The target is a MORN repeat protein from Leptospira.

Target sequence: MAYENGDRFDGEFFEDIKHGSGIYHYSNGDVFEGEYQFGYKEGPGVYRYANGDQYIGSYSKGKRQGLGKYIYFDGLILDGYWENNHLQGNAKIVNAKGSLVLEGTWKDSRWIGIAPTSSSTNTVEIPNP

Starting antibody Fv, numbered sequentially along each chain: VH: EVQLQESGPSLVKPSQTLSLTCSVTGDSSNEPFWSWIRKFPGNKLEYMGYIKTSGSTLYHPSLKSRISITRDTSKNQYYLQLNSVTTEDTATYYCASTYLDVWGAGTTVTVSS VL: DIVLTQSPATLSVTPGDSVSLSCRASQSVSFVLHWYQQKSHESPRLLIKYATVLESGIPSRFSGSGSGTDFTLSINSVETEDFGMYFCQQSLTPLYTFGGGTKLEIK

Computed backbone of the complex, before any changes:
Amino acid sequence: MAYENGDRFDGEFFEDIKHGSGIYHYSNGDVFEGEYQFGYKEGPGVYRYANGDQYIGSYSKGKRQGLGKYIYFDGLILDGYWENNHLQGNAKIVNAKGSLVLEGTWKDSRWIGIAPTSSSTNTVEIPNP
Amino acid sequence: EVQLQESGPSLVKPSQTLSLTCSVTGDSSNEPFWSWIRKFPGNKLEYMGYIKTSGSTLYHPSLKSRISITRDTSKNQYYLQLNSVTTEDTATYYCASTYLDVWGAGTTVTVSS
Amino acid sequence: DIVLTQSPATLSVTPGDSVSLSCRASQSVSFVLHWYQQKSHESPRLLIKYATVLESGIPSRFSGSGSGTDFTLSINSVETEDFGMYFCQQSLTPLYTFGGGTKLEIK
Repeated sequence: MAYENGDRFDGEFFEDIKHGSGIYHYSNGDVFEGEYQFGYKEGPGVYRYANGDQYIGSYSKGKRQGLGKYIYFDGLILDGYWENNHLQGNAKIVNAKGSLVLEGTWKDSRWIGIAPTSSSTNTVEIPNP
Repeated sequence: EVQLQESGPSLVKPSQTLSLTCSVTGDSSNEPFWSWIRKFPGNKLEYMGYIKTSGSTLYHPSLKSRISITRDTSKNQYYLQLNSVTTEDTATYYCASTYLDVWGAGTTVTVSS
Repeated sequence: DIVLTQSPATLSVTPGDSVSLSCRASQSVSFVLHWYQQKSHESPRLLIKYATVLESGIPSRFSGSGSGTDFTLSINSVETEDFGMYFCQQSLTPLYTFGGGTKLEIK
């Protein structure tokens, strides 16, 4: 199905609503491949960004939810927990060679450092979570 | 533990194609991509692009019409081709690993009549 | 393109001095900023990765700080082998970019 905004969906429908497996092509070059229920991303999926990053994990009601991986274009892997599209709690980033790059605590997709948090005043947002 | 070595001509005439080889030895199995970088006279660095193990490439927009990066995985070699060179392409050319933590020794290419 | 602007262009010092080199990005690169040294007739050498992490084998007199758009490479008590070019580089986006460099030279 082709949309007026330049997006395209190739997948299953139930009563003209996205339902089941499908691939959604965004006009900006991003691609989502995964499961839909009643028009929303629901269950396992892979979101591939135009820049070469990707998210592999679960969705609930169209939002990233649960354990997942964010894989950067250069092979860095962030393993973490998403809640309503945002990375939350402890997570780590490991490079493609298996070396630890960063580990710490995130809130709303912003790195807030290693506990104790009362002394950390710098937050560094990691792109796309 | 990975080593890189560039090879190719040191002199190329204007309008010709510059062709260089990056030979990779050692443990290269976990590198997502290999990069080409050049340093101009005057010590300016330019990232030219990369090739992934899948064969996917990224090229600097200013070079996009002239550059090709290819590979031969059986030889663990990566190739840079730059078409229609001018004197402005005179530089030292390097290949490097994904995180730019390992560089080849570099090869200086002069474009001159 | 993310433009990295290094200052000063040249820094003349005496061995033993402590110095700071600046790199400023045209937009946030988070912590994904790296520092390199290049001496004459050598390949670039990674010094600092991800803004603050010292690469293995690099002397502890080198340190990095900053995040977002403003980054600093510091050298505590410059030694004679430290003279040369210093570059910052970002890898936040697939098109990597380098700063214009700072030349560290003997006074």

All structures and effects described here come from computation, not from experiment.

The first candidate combines heavy F33H, light Y50W and light Y96V. Originally, heavy F33 rests on target F73 and D74, light Y50 on target L76 and V101, and light Y96 on target F73. The combination is predicted to diminish binding sharply. No reliable pose emerges, perhaps because three aromatic contacts change at once.

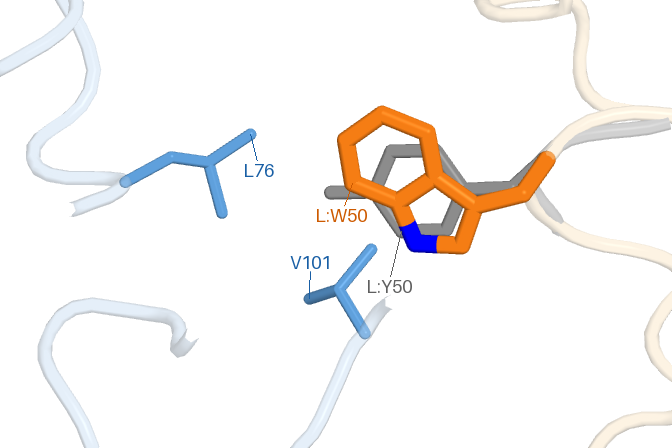
Light Y50W beside target L76 and V101, with the old side chain gray, the new one orange and target residues blue. Throughout, dashed lines are the polar contacts of just the one model drawn; the text counts only contacts that most of the models share.

Next come light S91H, L92Y and P94Y. Light S91 grazes target F73, light P94 packs against it, and light L92 meets target P127. This candidate comes out far behind in the prediction. Its placement is uncertain, but three bulkier residues may crowd the loop.

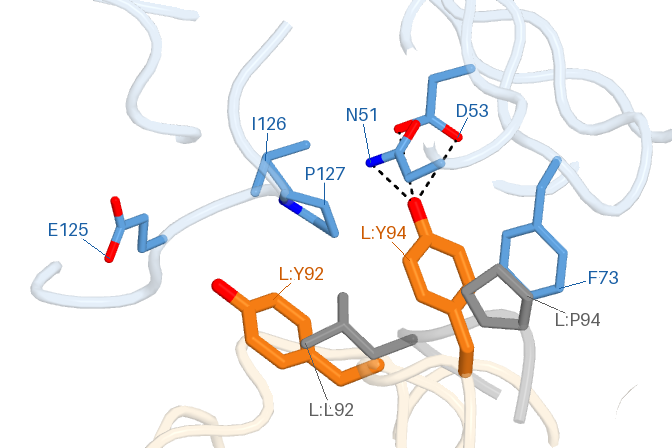
Light P94Y and L92Y near target N51, F73 and P127.

Heavy N30S, heavy K52R and light T52V replace, respectively, a contact with target K97, a faint touch on target F73 and a residue with no steady partner. Together they are predicted to boost binding, and all three enter the baseline, the design on which further mutations are made. Heavy S30 stays on target K97, heavy R52 hydrogen-bonds to the backbone of target F73, and light V52 reaches target N122. Arginine's reach plausibly helps, but the pose also shifts and no mutation is tested alone.

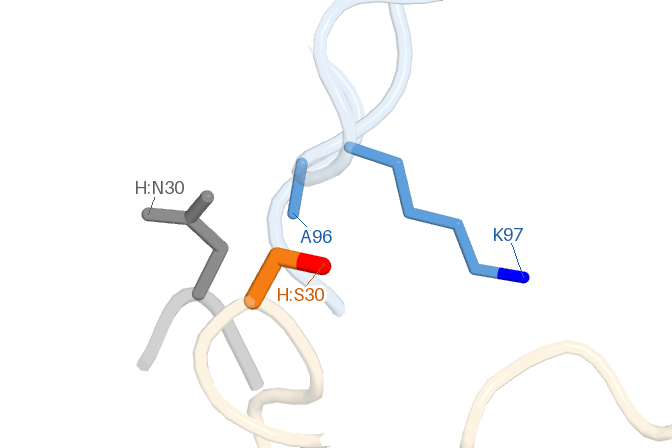
Heavy N30S beside target A96 and K97.

The next candidate carries heavy F33M, light Y50E and light L92W. The old residues cover target F73 and D74, cover target L76 and V101, and brush target Y72 and F73, respectively. Predicted binding diminishes greatly, with no dependable pose. A charged glutamate facing two hydrophobic side chains is one possible cause.

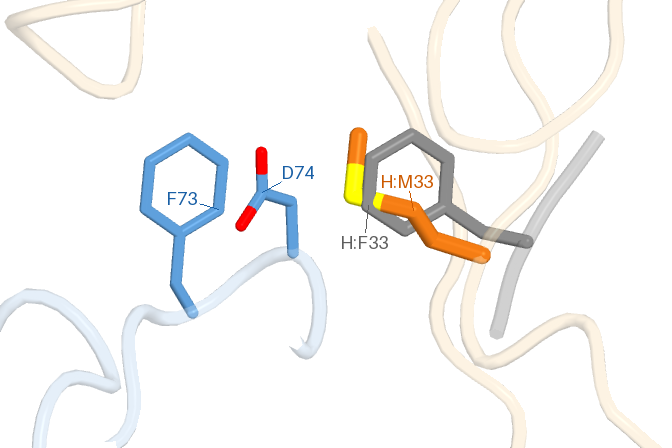
Heavy F33M with target F73 and D74.

Heavy F33K and T98K alter two residues lying against target D74, while light L54Y changes one with no lasting contact. The prediction puts this candidate far behind and leaves its geometry unresolved. Lysine might seem a natural partner for aspartate, but its charge is costly to bury.

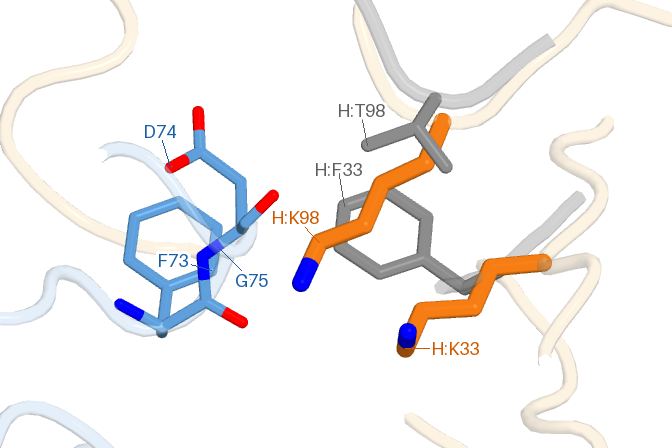
Heavy F33K and T98K around target F73, D74 and G75.

Now consider heavy P32I, heavy F33L and light F31Y. Heavy P32 touches target A96, heavy F33 target F73 and D74, and light F31 target L76, I93 and V124. These mutations are predicted to diminish binding greatly. Both heavy positions keep their partners, heavy I32 adds target D74, and light Y31 trades target L76 and I93 for L102. With so much retained, contacts alone do not explain the drop.

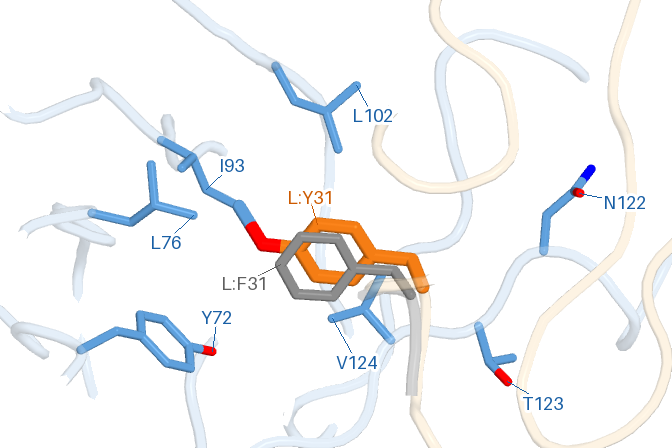
Light F31Y among target L76, I93, L102 and V124.

Heavy P32W alone enlarges the residue resting on target A96. It comes out far behind in the prediction. The tryptophan adds target D74 and G75, but the pose shifts and heavy F33 loses target F73. Bulk here seems to displace a more useful neighbouring contact.

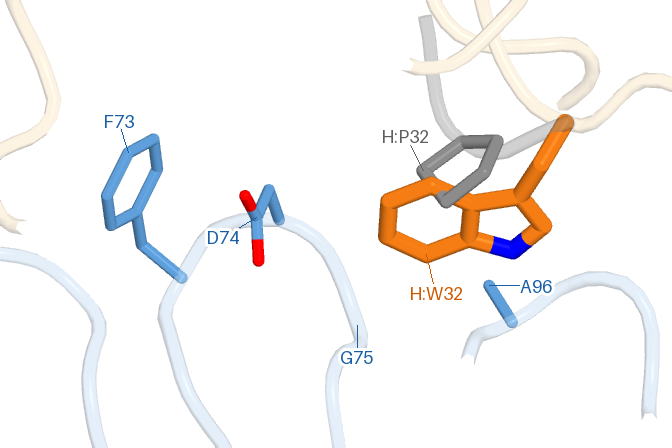
Heavy P32W near target F73, D74, G75 and A96.

Light S28A replaces a serine that hydrogen-bonds to target E125. Predicted binding is essentially unchanged, and the baseline keeps serine. The pose shifts and alanine finds no steady partner, suggesting that this bond contributes little.

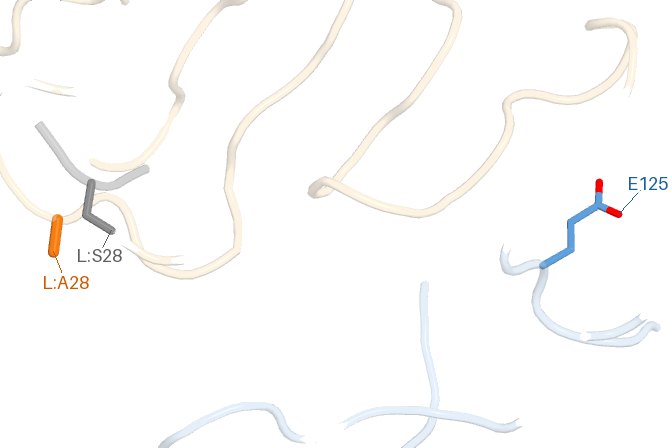
Light S28A beside target E125.

Heavy T98S removes a methyl group from a residue packed against target D74. This candidate falls behind in the prediction. Serine holds no stable contact and the pose moves, so the methyl probably provides useful packing.

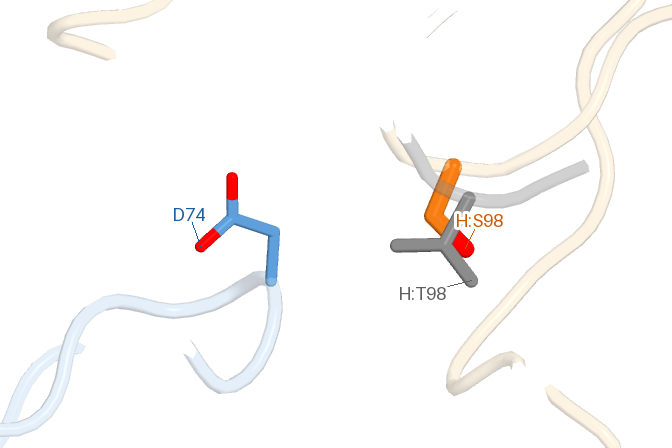
Heavy T98S beside target D74.

Another candidate joins heavy D101Q with light S30N and V53F. Heavy D101 forms a salt bridge with target K97, light S30 hydrogen-bonds to the backbone of target E125, and light V53 meets target L102. Binding is predicted to diminish steeply. Without a trustworthy pose, lost charge pairing and added bulk both remain possible reasons.

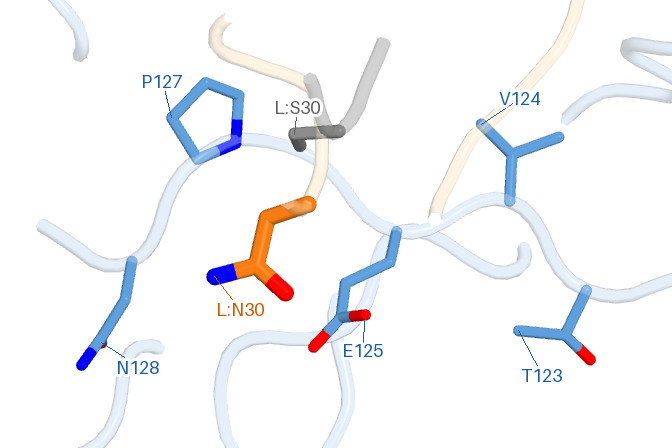
Light S30N near target V124, E125 and P127.

Heavy R52L, heavy Y99M and light Y50N follow. Heavy R52 bonds to the backbone of target F73, and light Y50 covers target L76 and V101. Heavy Y99 hydrogen-bonds to the backbone of target D74 and A96 while packing against target D74, N95 and K97. In the prediction, this candidate lands far behind, with no settled pose. A likely factor is that leucine and methionine side chains cannot replace those hydrogen bonds.

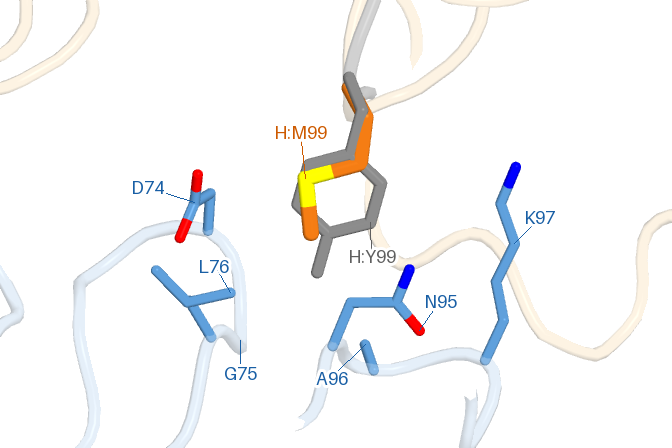
Heavy Y99M with target D74, N95, A96 and K97.

Heavy R52W, T98I and Y99K change the same two backbone-bonding residues and the threonine against target D74. The set is predicted to diminish binding severely. New contacts cannot be assigned, though flexible lysine is probably a poor substitute for a rigid ring bearing a hydroxyl.

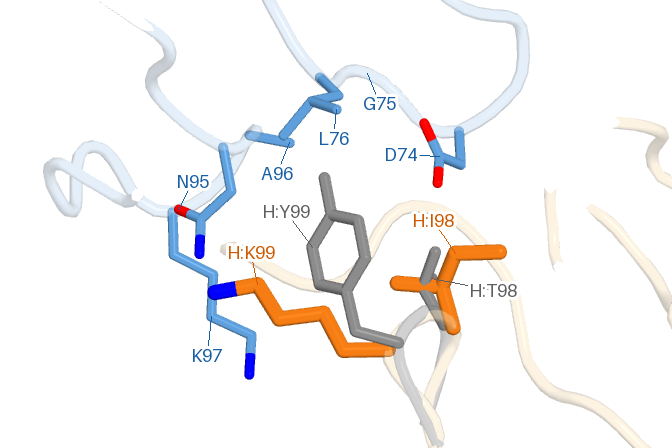
Heavy Y99K and T98I near target D74, N95 and A96.

With heavy R52K, heavy Y99L and light F31R, the backbone-bonding pair changes along with the ring on target L76, I93 and V124. The candidate comes out far behind in the prediction and cannot be placed reliably. Loss of heavy Y99 is a suspect shared with the previous two candidates, but so is loss of heavy R52.

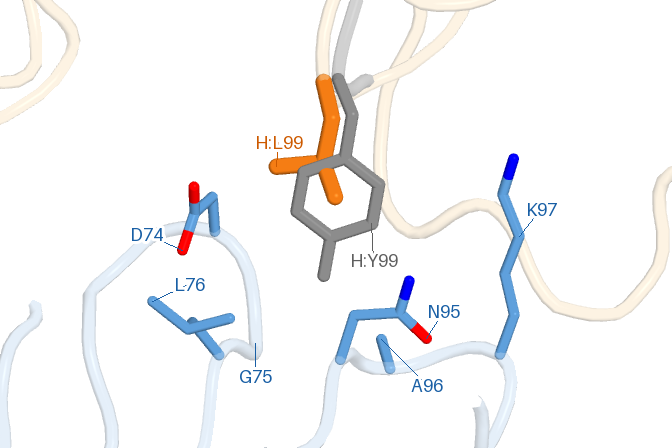
Heavy Y99L with target D74, N95, A96 and K97.

Heavy S30W, light F31I and light Y96R come next. Heavy S30 touches target K97, light F31 target L76, I93 and V124, and light Y96 target F73. The mutations are predicted to boost binding, and all join the baseline. In a shifted pose, heavy W30 spans target A96 and K97, light I31 meets target W106 and W111, and light R96 stays on target F73. Heavy Y50 gains target F73, while heavy D101 loses its salt bridge. Better nonpolar packing may outweigh that loss, although the credit cannot be divided.

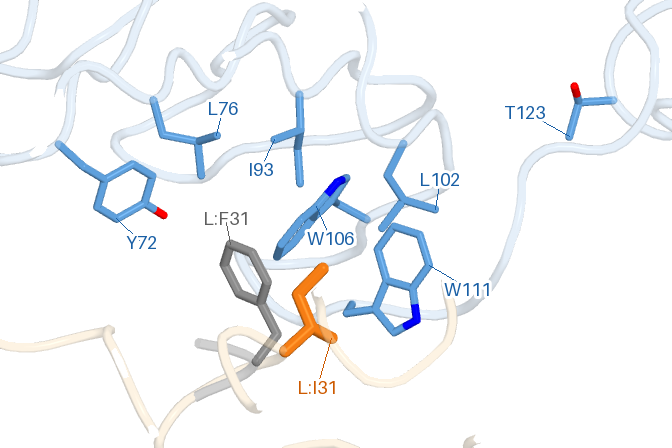
Light F31I among target L76, I93, W106 and W111.

The following candidate has heavy Y50S, heavy Y99A and light L92I. Heavy Y50 lies on target F73, heavy Y99 still bonds to target D74 and A96, and light L92 skims target Y72 and F73. Predicted binding diminishes sharply. Neither small replacement holds a target contact, light I92 only grazes target F73, and heavy P32 loses target A96. Removing both rings probably hollows out the interface.

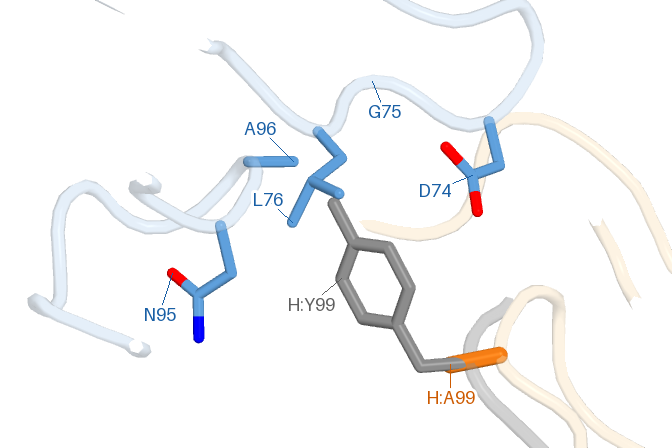
Heavy Y99A near target D74, N95 and A96.

Light V32L lengthens a side chain that has no consistent contact with the target. It comes out ahead in the prediction and is kept in the baseline. Leucine now packs against target Y72, so one extra carbon appears to close a gap to the aromatic ring.

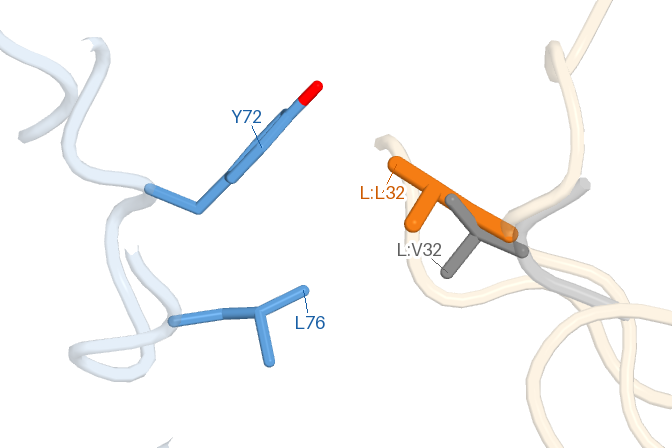
Light V32L beside target Y72 and L76.

Light S91Y places a ring where serine lightly touches target F73 and D74. This mutation is predicted to diminish binding greatly. Tyrosine merely brushes those residues and target L76. Contacts appear elsewhere, including a salt bridge from light R96 to target D74, but the one between heavy D27 and target K97 disappears. The contacts give no clear explanation; limited room would fit both this result and the earlier candidate containing light S91H.

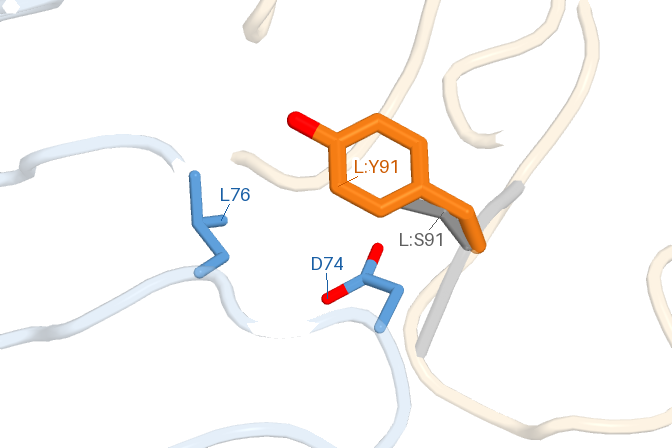
Light S91Y beside target D74 and L76.

The best design is therefore the baseline carrying heavy N30W and K52R with light F31I, V32L, T52V and Y96R. It comes out far ahead of the start in the prediction, and its interface is modelled with confidence.

Final sequence: VH: EVQLQESGPSLVKPSQTLSLTCSVTGDSSWEPFWSWIRKFPGNKLEYMGYIRTSGSTLYHPSLKSRISITRDTSKNQYYLQLNSVTTEDTATYYCASTYLDVWGAGTTVTVSS VL: DIVLTQSPATLSVTPGDSVSLSCRASQSVSILLHWYQQKSHESPRLLIKYAVVLESGIPSRFSGSGSGTDFTLSINSVETEDFGMYFCQQSLTPLRTFGGGTKLEIK

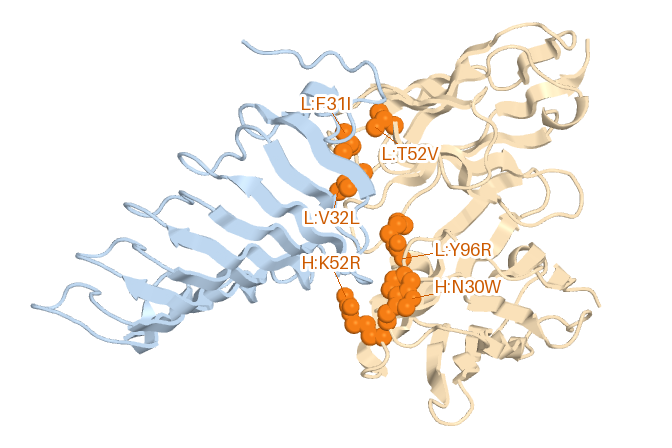
The final complex, with the target pale blue, the binder pale orange and side chains that differ from the start as orange spheres.

The predictions favor a binder that surrounds target F73 and D74. It has an aromatic ring at heavy F33, a methyl-bearing threonine at heavy T98, packing from light P94 and R96, and hydrogen bonds to the target backbone from heavy R52 and Y99. At target A96 and K97, they favor compact heavy P32 alongside broad heavy W30 and acidic heavy D27. The target's hydrophobic strands suit nonpolar packing: light L32 on target Y72, light I31 on target L102, W106 and W111, light Y50 on target L76 and V101, and light V53 on target L102.

Single mutations argue against large rings at heavy 32 and light 91, and against trimming heavy T98. Every candidate replacing heavy F33, R52 or Y99, or light Y50, also falls far behind in the prediction. Keeping those residues is thus favored, although each is changed only alongside other mutations.